# Mutating a nanobody against a DUF2867 protein

The target is a DUF2867 domain-containing protein from Alphaproteobacteria, possibly just one domain of it. The site combines a largely hydrophobic helix and its flanking loops with strands bearing both nonpolar and polar side chains.

Target sequence: MIKAHAVPVPSDSVLAPLYVGADLLDAFAIHLPAGASGDLEVLARIAFERQAGWIRMLTWVRDAVMATVGVKSSRAIGAAAAARGLQVIGYLPLLSKSAGELVMGGDDRHLDFRAAILLRTGAAGGRELVVVTVVHCHNRLGRTYLAVIAPFHRTILRANLERAVRVMEG

Starting nanobody: QVQLQESGGGLVQAGGSLRLSCTTSGFIDSLDILSWFRQAPGEEREFVGRIYFEIGSARYADSVKGRFTISRDNAKNTFYLQMNSLKTEDTAVYYCAAIDLDESKSYWGQGTQVTVSS

Folding the sequences together gives this model.
């Protein structure tokens, strides 16, 4: 069974200028099966758009907690992006795409976040999907919110990556 | 293709002021985020300040808040870092970096030395 694992943040990501001073900075990778698509948008949609029911329930709980502290919910972020004509993957606005990197993210008055999805060659020569997350908090409420949600973020991200690989294998 | 060049570094007395420039070879309207960093010898690179073009706001490190200000001059394709009330601990090589999300690229300048004497 292929597991998601923590990796050093890639130094060549478009997001590298945001790493210094980040309140959250992590990266997770997962090995892709040989037949997986080479198209990053396809990979990102498998991982983040078509979530298992229990992952959707955790996301709903997270969004309810976000509402109590005044941070935009995932749906509010996606709706605002759609109103601006941006594509959305799951609830994350797509900010840019290229053959080697997708960038998603949003800003509000408490924090901003960016996520990058990259395709890399792993140590064994296979391909890996790498997801980088960068968060910058603007105030104490943002930092408090981040402290609460960071374990959920890591759990959901790892689960999404592992589910996506199971889908690609089947 | 954007290229960044810092200038305006030099030697300044503590309590003095200095303005750094980050000049781009392309239109700065194509950039989404510009950041200033600094690095003292033997130290890790430190965040100084950042400006987000879409929302027009800037964020600064606590160590420089109230003393440093980022501004821009679109006609000159230049960003500025105004540094006031300088301290000896501000001595470092200062870098600008930019993100162009439309091109999915990031760019770094070569750095300019700032030395603050007591």
């Amino acid at each position: 069974m292929i597991k998601a694992h923590a990796v050093p943040v890639p130094s060549d990501s478009v997001l590298a200028p945001l790493y210094v001073g980040a309140d959250l900075l992590d990266a997770f990778a997962i090995h892709l099966p040989a037949g997986a698509s080479g198209d990053l948008e396809v990979l990102a949609r498998i991982a983040f758009e078509r979530q298992a029911g229990w992952i959707r329930m955790l996301t709903w709980v997270r969004d309810a907690v976000m509402a109590t502290v005044g941070v935009k919910s995932s749906r509010a972020i996606g709706a605002a992006a759609a109103a601006r004509g941006l594509q959305v993957i799951g609830y994350l606005p797509l900010l840019s795409k290229s053959a080697g990197e997708l960038v998603m993210g949003g800003d509000d008055r408490h924090l901003d976040f960016r996520a990058a999805i990259l395709l890399r060659t792993g140590a064994a020569g296979g391909r890996e999907l790498v997801v980088v997350t960068v968060v910058h908090c603007h105030n104490r409420l943002g930092r408090t919110y981040l402290a609460v949600i960071a374990p959920f973020h890591r759990t959901i991200l790892r689960a999404n990556l592992e589910r996506a690989v199971r889908v690609m294998e089947g | 293709q954007v290229q960044l060049q810092e200038s305006g570094g030099g030697l300044v007395q503590a309590g003095g002021s200095l303005r750094l420039s980050c000049t781009t070879s392309g239109f700065i309207d194509s950039l989404d985020i510009l950041s200033w960093f600094r690095q003292a010898p033997g130290e890790e690179r430190e965040f100084v300040g950042r400006i987000y073009f879409e929302i027009g706001s800037a964020r600064y490190a606590d160590s420089v808040k109230g003393r440093f200000t980022i501004s821009r001059d679109n006609a000159k394709n230049t960003f500025y870092l105004q540094m006031n009330s300088l301290k000896t601990e501000d001595t470092a090589v200062y870098y600008c970096a930019a993100i162009d999300l439309d091109e999915s690229k990031s760019y770094w300048g070569q750095g300019t030395q700032v030395t603050v004497s007591s």

Numbering runs sequentially along each chain, not by an antibody scheme. All structures and binding effects here are computed, with none measured at the bench. Each trial mutates the working design, the best so far, and is compared with it.

## Trial 1: I33→F

I33→F in CDR1 ranks lower. The isoleucine rests against target L18, and the mutant has no reliable pose. An aromatic ring may be too bulky here.

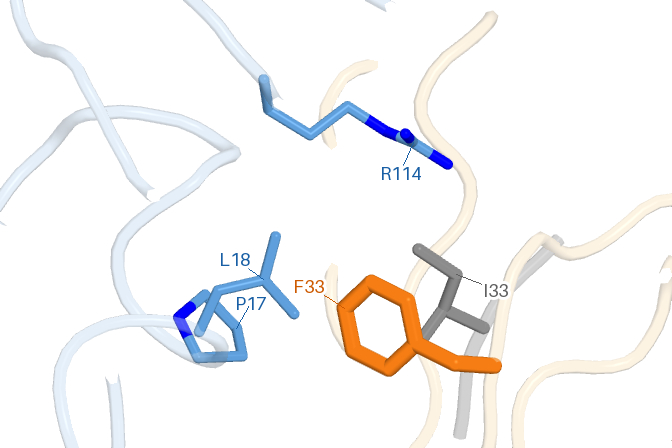
I33→F, with the old side chain in gray, the new in orange, and target P17, L18 and R114 in blue. Dashes in these pictures mark polar contacts in a single prediction; the discussion ignores those that don't recur across predictions.

## Trial 2: Y52→S + L101→G

With Y52→S + L101→G, in CDR2 and CDR3, the nanobody is less likely to bind, by the model. The tyrosine hydrogen-bonds to target D112, while the leucine lies against target L95 and makes a backbone hydrogen bond to S96. The mutant cannot be placed confidently, and either truncation could be responsible.

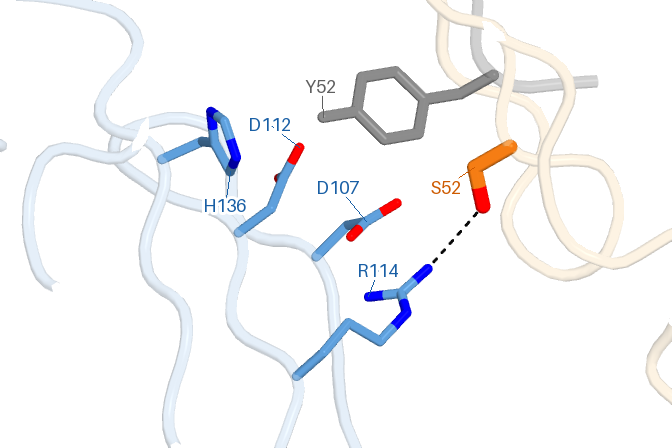
Y52→S with target D107, D112, R114 and H136.

## Trial 3: R59→Y + K105→W

R59→Y + K105→W is inferior by the score. The CDR2 arginine forms a salt bridge with target D23, whereas the CDR3 lysine only grazes target V14. The new pose is uncertain, and the lost charge pair and the added bulk are both plausible causes.

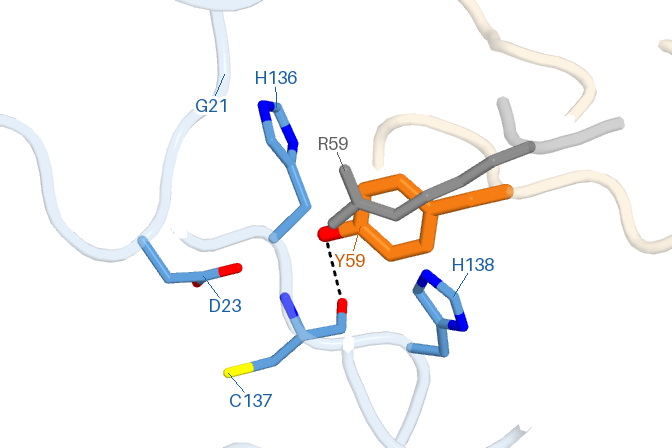
R59→Y with target G21, D23, H136 and H138.

## Trial 4: A97→V

A97→V, at the base of CDR3, is predicted to bind more weakly. Alanine's methyl group meets target P17, and valine yields no dependable pose, suggesting little room for branching.

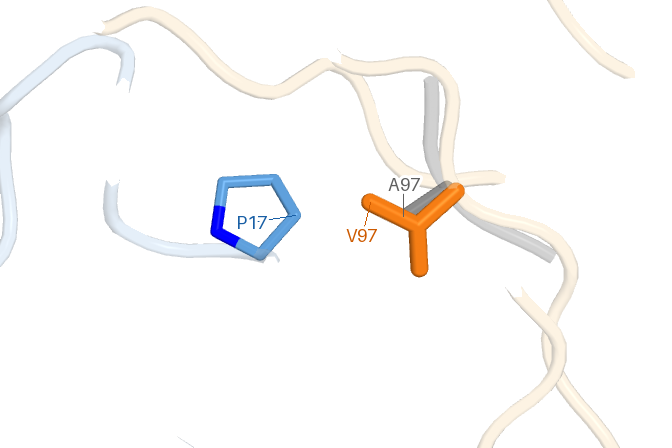
A97→V laid onto the earlier pose, with target P17.

## Trial 5: L101→Y

With L101→Y in CDR3, the modelled interface improves greatly. Tyrosine keeps leucine's contact with target L95 and its backbone hydrogen bond to S96. It adds packing against target S96 and V103 and a hydrogen bond to R114. A broad ring with a polar tip appears well suited to these strands, where hydrophobic surface adjoins a charged group. This becomes the working design.

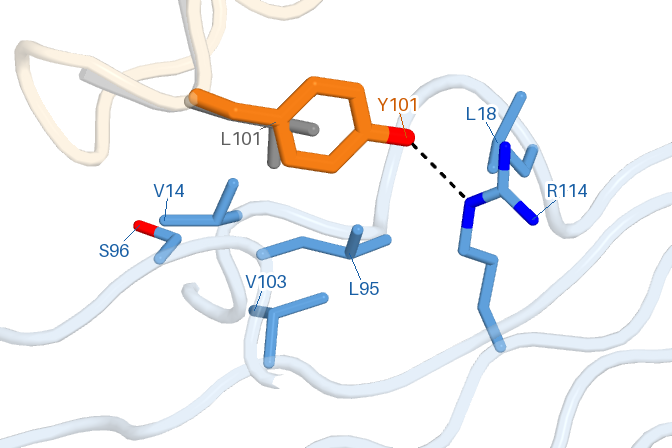
L101→Y with target L95, S96, V103 and R114.

## Trial 6: A58→T

A58→T in CDR2 ranks about the same. Neither side chain makes a lasting contact with the target, which fits the result. The mutation is not kept.

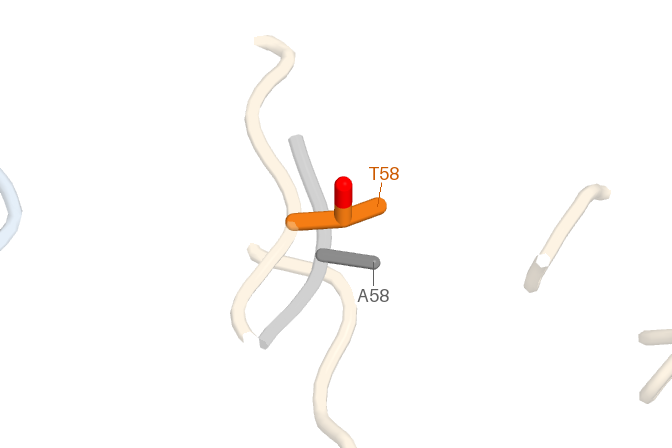
A58→T, with no target residue near enough to draw.

## Trial 7: I55→S + S57→T

The CDR2 pair I55→S + S57→T ranks higher. The isoleucine touches target H138, while the original serine and both new residues have no steady partner. Binder Y52 also loses its packing against that histidine, and binder Y101 gains contact with target V14. The contacts do not clearly explain the gain, and neither mutation can be credited alone. Both join the working design.

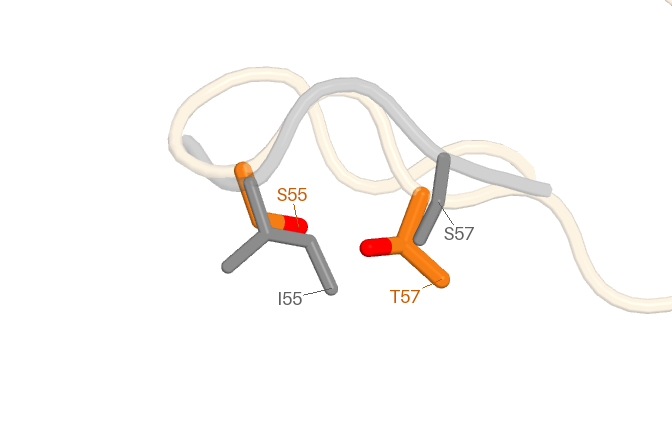
I55→S + S57→T, with the old binder laid onto the new pose and no target residue near enough to draw.

## Trial 8: A58→T + Y101→L

A58→T + Y101→L is predicted to bind far more weakly. Binder position 58 still has no steady contact. Leucine holds on to target L95 and S96 but gives up V14, V103 and the R114 hydrogen bond. Binder S104 also loses its bond to the target K97 backbone, though binder R50 gains one to target H136. Since A58→T made little difference earlier, losing the tyrosine is the likelier cause.

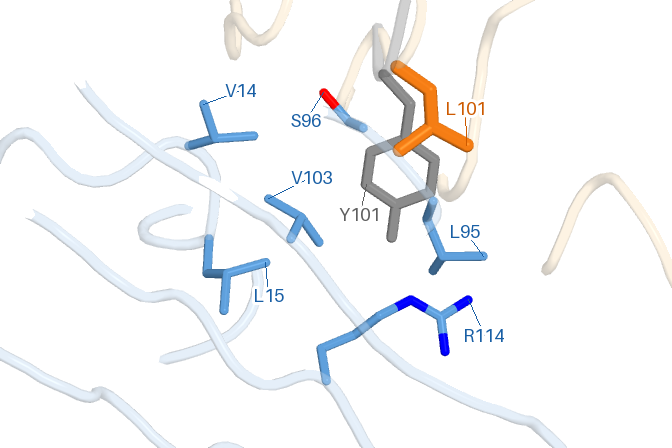
Y101→L with target V14, L95, S96, V103 and R114.

## Trial 9: S35→Y + S104→N

By the model, S35→Y + S104→N is much less likely to bind. The CDR1 serine at 35 just brushes target P17, and the CDR3 serine at 104 hydrogen-bonds to target S96 and the K97 backbone. No trustworthy pose emerges. Crowding at the proline or disruption of those bonds could each account for this.

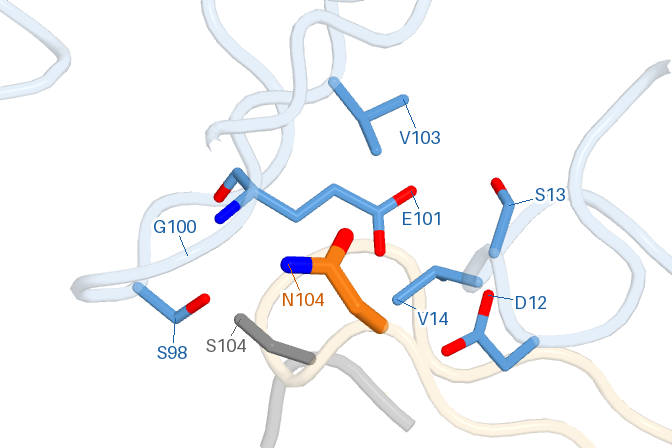
S104→N laid onto the earlier pose, with target S13, V14, S98 and V103.

## Trial 10: Y52→W + I99→L

With Y52→W + I99→L, the modelled interface deteriorates sharply. Tryptophan trades the hydrogen bond to target D112 for packing against D107, D112, H136 and H138. In CDR3, leucine retains isoleucine's contacts with target V14, P17 and L18 and adds L15. Binder S55 gains hydrogen bonds to target D107, while binder R59 loses the one it now makes to target H138. Broader contact need not mean a better fit, and this trial cannot divide the blame.

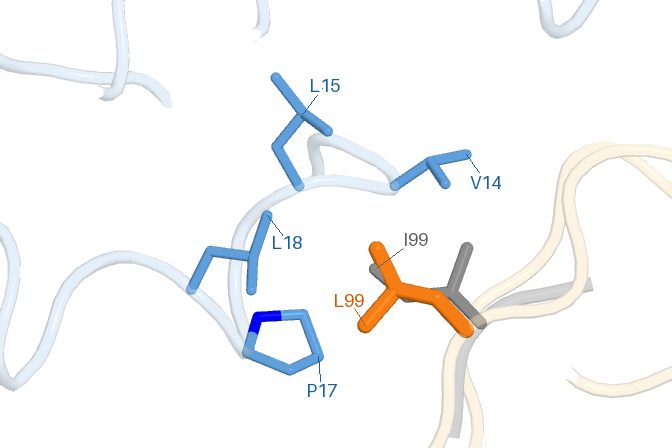
I99→L with target V14, L15, P17 and L18.

## Trial 11: R50→Y

R50→Y in CDR2 ranks far lower. Arginine lies along target L18 and hydrogen-bonds to the P17 backbone. Tyrosine touches target L18 and H136 but lacks that bond. Binder S35 bonds to the same proline's backbone instead, and framework residue F37 loses contact with target V20. The rigid ring may change how the nanobody sits on the helix.

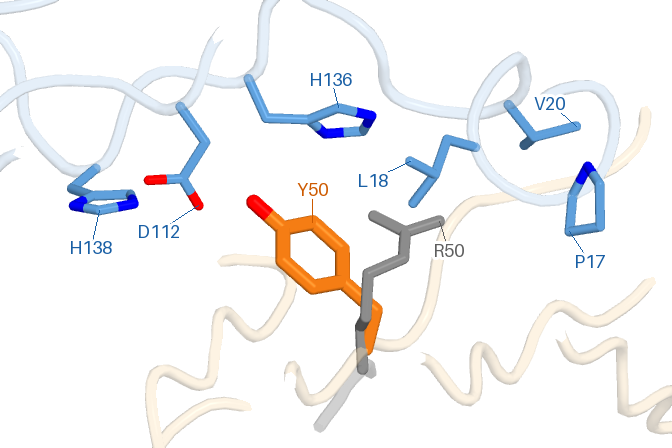
R50→Y with target P17, L18, V20 and H136.

## Trial 12: R50→M

R50→M is far inferior by the score, and its pose is unresolved. Methionine is long and flexible like arginine, but its side chain cannot donate a hydrogen bond to the target P17 backbone. Taken with the tyrosine result, this suggests that arginine's charged tip matters.

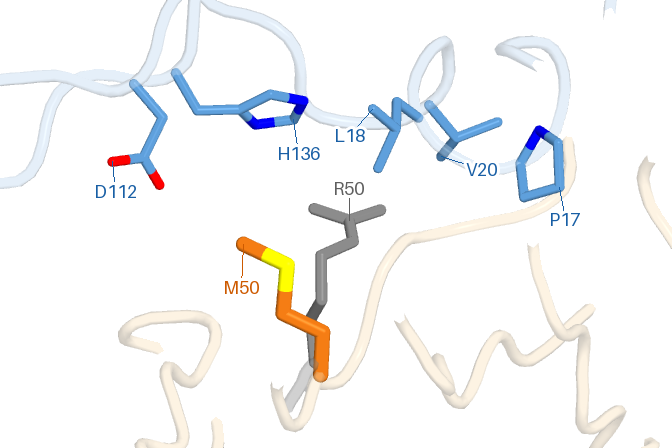
R50→M laid onto the earlier pose, with target P17, L18, V20 and D112.

## Trial 13: Y101→L

On its own, Y101→L is predicted to bind much more weakly. Leucine still meets target L95, S96 and V103, but the V14 contact and the hydrogen bonds to S96 and R114 disappear. Binder R50 shifts its bond from target P17 to H136, and binder S104 loses its bonds to target S96 and K97. The reversion alone suffices for a large drop, and tyrosine may help hold the wider interface in register.

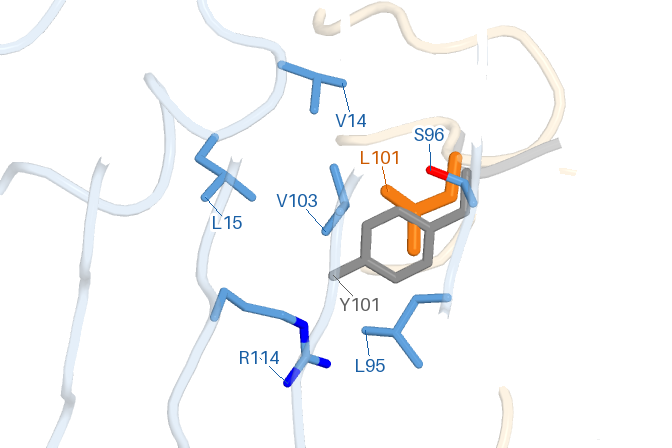
Y101→L with target V14, L95, S96, V103 and R114.

## Trial 14: I99→L

I99→L alone ranks much lower. Isoleucine nestles against target V14, P17 and L18, whereas its isomer gives no reliable pose. With size and hydrophobicity nearly equal, the position of the branch probably matters. This mutation could account for trial 10, leaving the effect of Y52→W unknown.

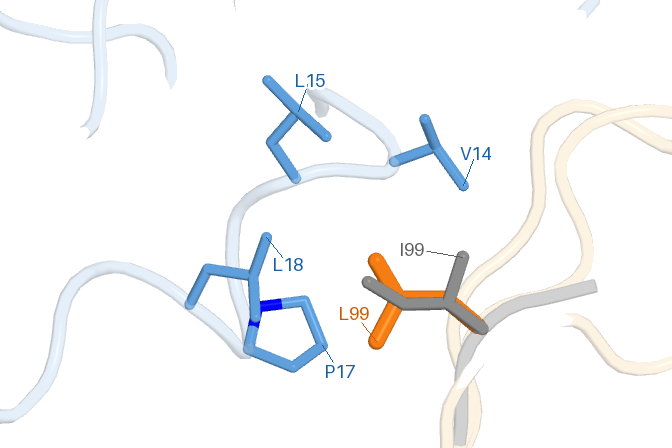
I99→L with target V14, L15, P17 and L18.

## Trial 15: S104→W

S104→W makes binding far less likely, by the model. Serine's hydrogen bonds to target S96 and the K97 backbone involve a close approach that a bulky indole probably prevents, although the mutant's placement is too uncertain to confirm this.

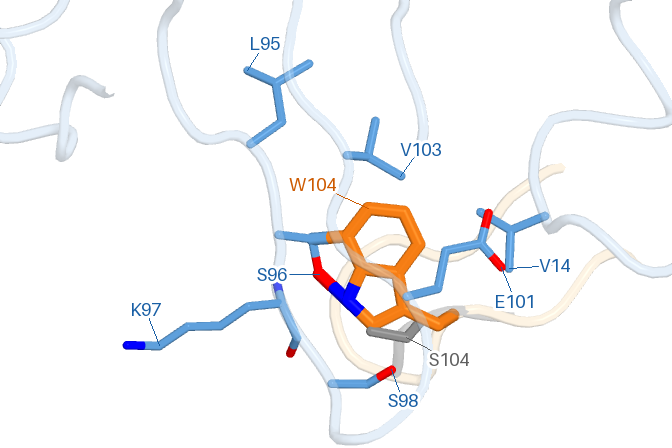
S104→W with target L95, S96, K97 and S98.

## Trial 16: A97→I + Y101→I

A97→I + Y101→I is greatly inferior by the score and has no convincing pose. One mutation enlarges the side chain facing target P17, and the other removes the ring and hydroxyl that reach toward target R114. Earlier trials make both suspect, but neither is isolated here.

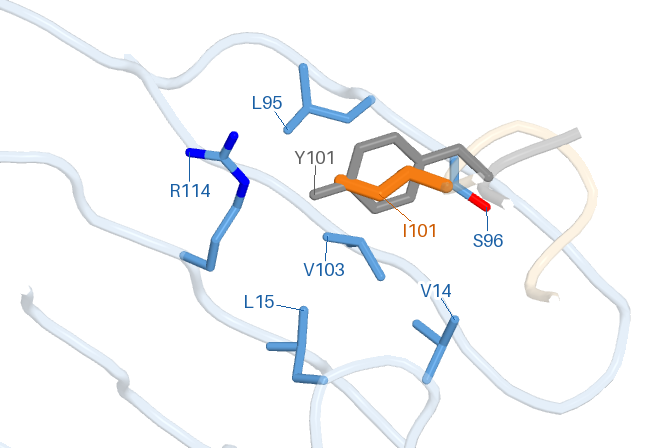
Y101→I with target V14, L95, S96, V103 and R114.

## Trial 17: I99→Y

With I99→Y, predicted binding is far weaker. Isoleucine's fit against target V14, P17 and L18 gives way to an uncertain pose. As with leucine, a mismatch in shape seems likely.

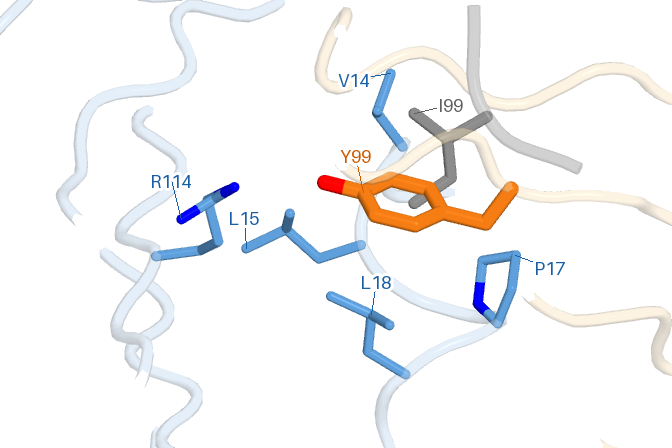
I99→Y with target V14, P17, L18 and R114.

## What the target wants from a binder

The best design carries L101→Y + I55→S + S57→T. It ranks far higher than the start, and its interface is predicted with confidence.

Final nanobody: QVQLQESGGGLVQAGGSLRLSCTTSGFIDSLDILSWFRQAPGEEREFVGRIYFESGTARYADSVKGRFTISRDNAKNTFYLQMNSLKTEDTAVYYCAAIDYDESKSYWGQGTQVTVSS

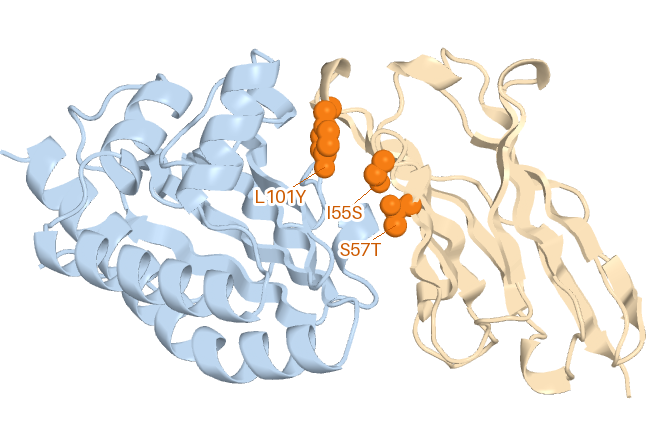
The final complex, with the target pale blue, the binder pale orange, and side chains that differ from the start as orange spheres.

Around target V14, P17, L18 and V20, the predictions favor a closely fitted, mostly hydrophobic surface. Binder I33, A97, I99 and S106 supply it, along with the framework aromatics F37, F47 and W108. Among the residues tried, isoleucine is preferred at 33 and 99 and the small alanine at 97. Arginine is preferred at 50, where it bonds to the helix backbone.

On the strands, the clearest predicted gain comes from tyrosine at binder position 101, covering target L95 and V103 while hydrogen-bonding to S96 and R114. A small, polar serine suits binder position 104. In CDR2, Y52, E54 and R59 make polar contacts with target D112, R84 and H138 respectively, though none is tested alone. Binder S55 and T57 are favored as a pair, without steady contacts of their own.

The predictions argue against adding bulk at binder positions 33, 97 and 104, reshaping I99 even conservatively, and giving up the hydrogen bonds of R50 or Y101 for packing alone.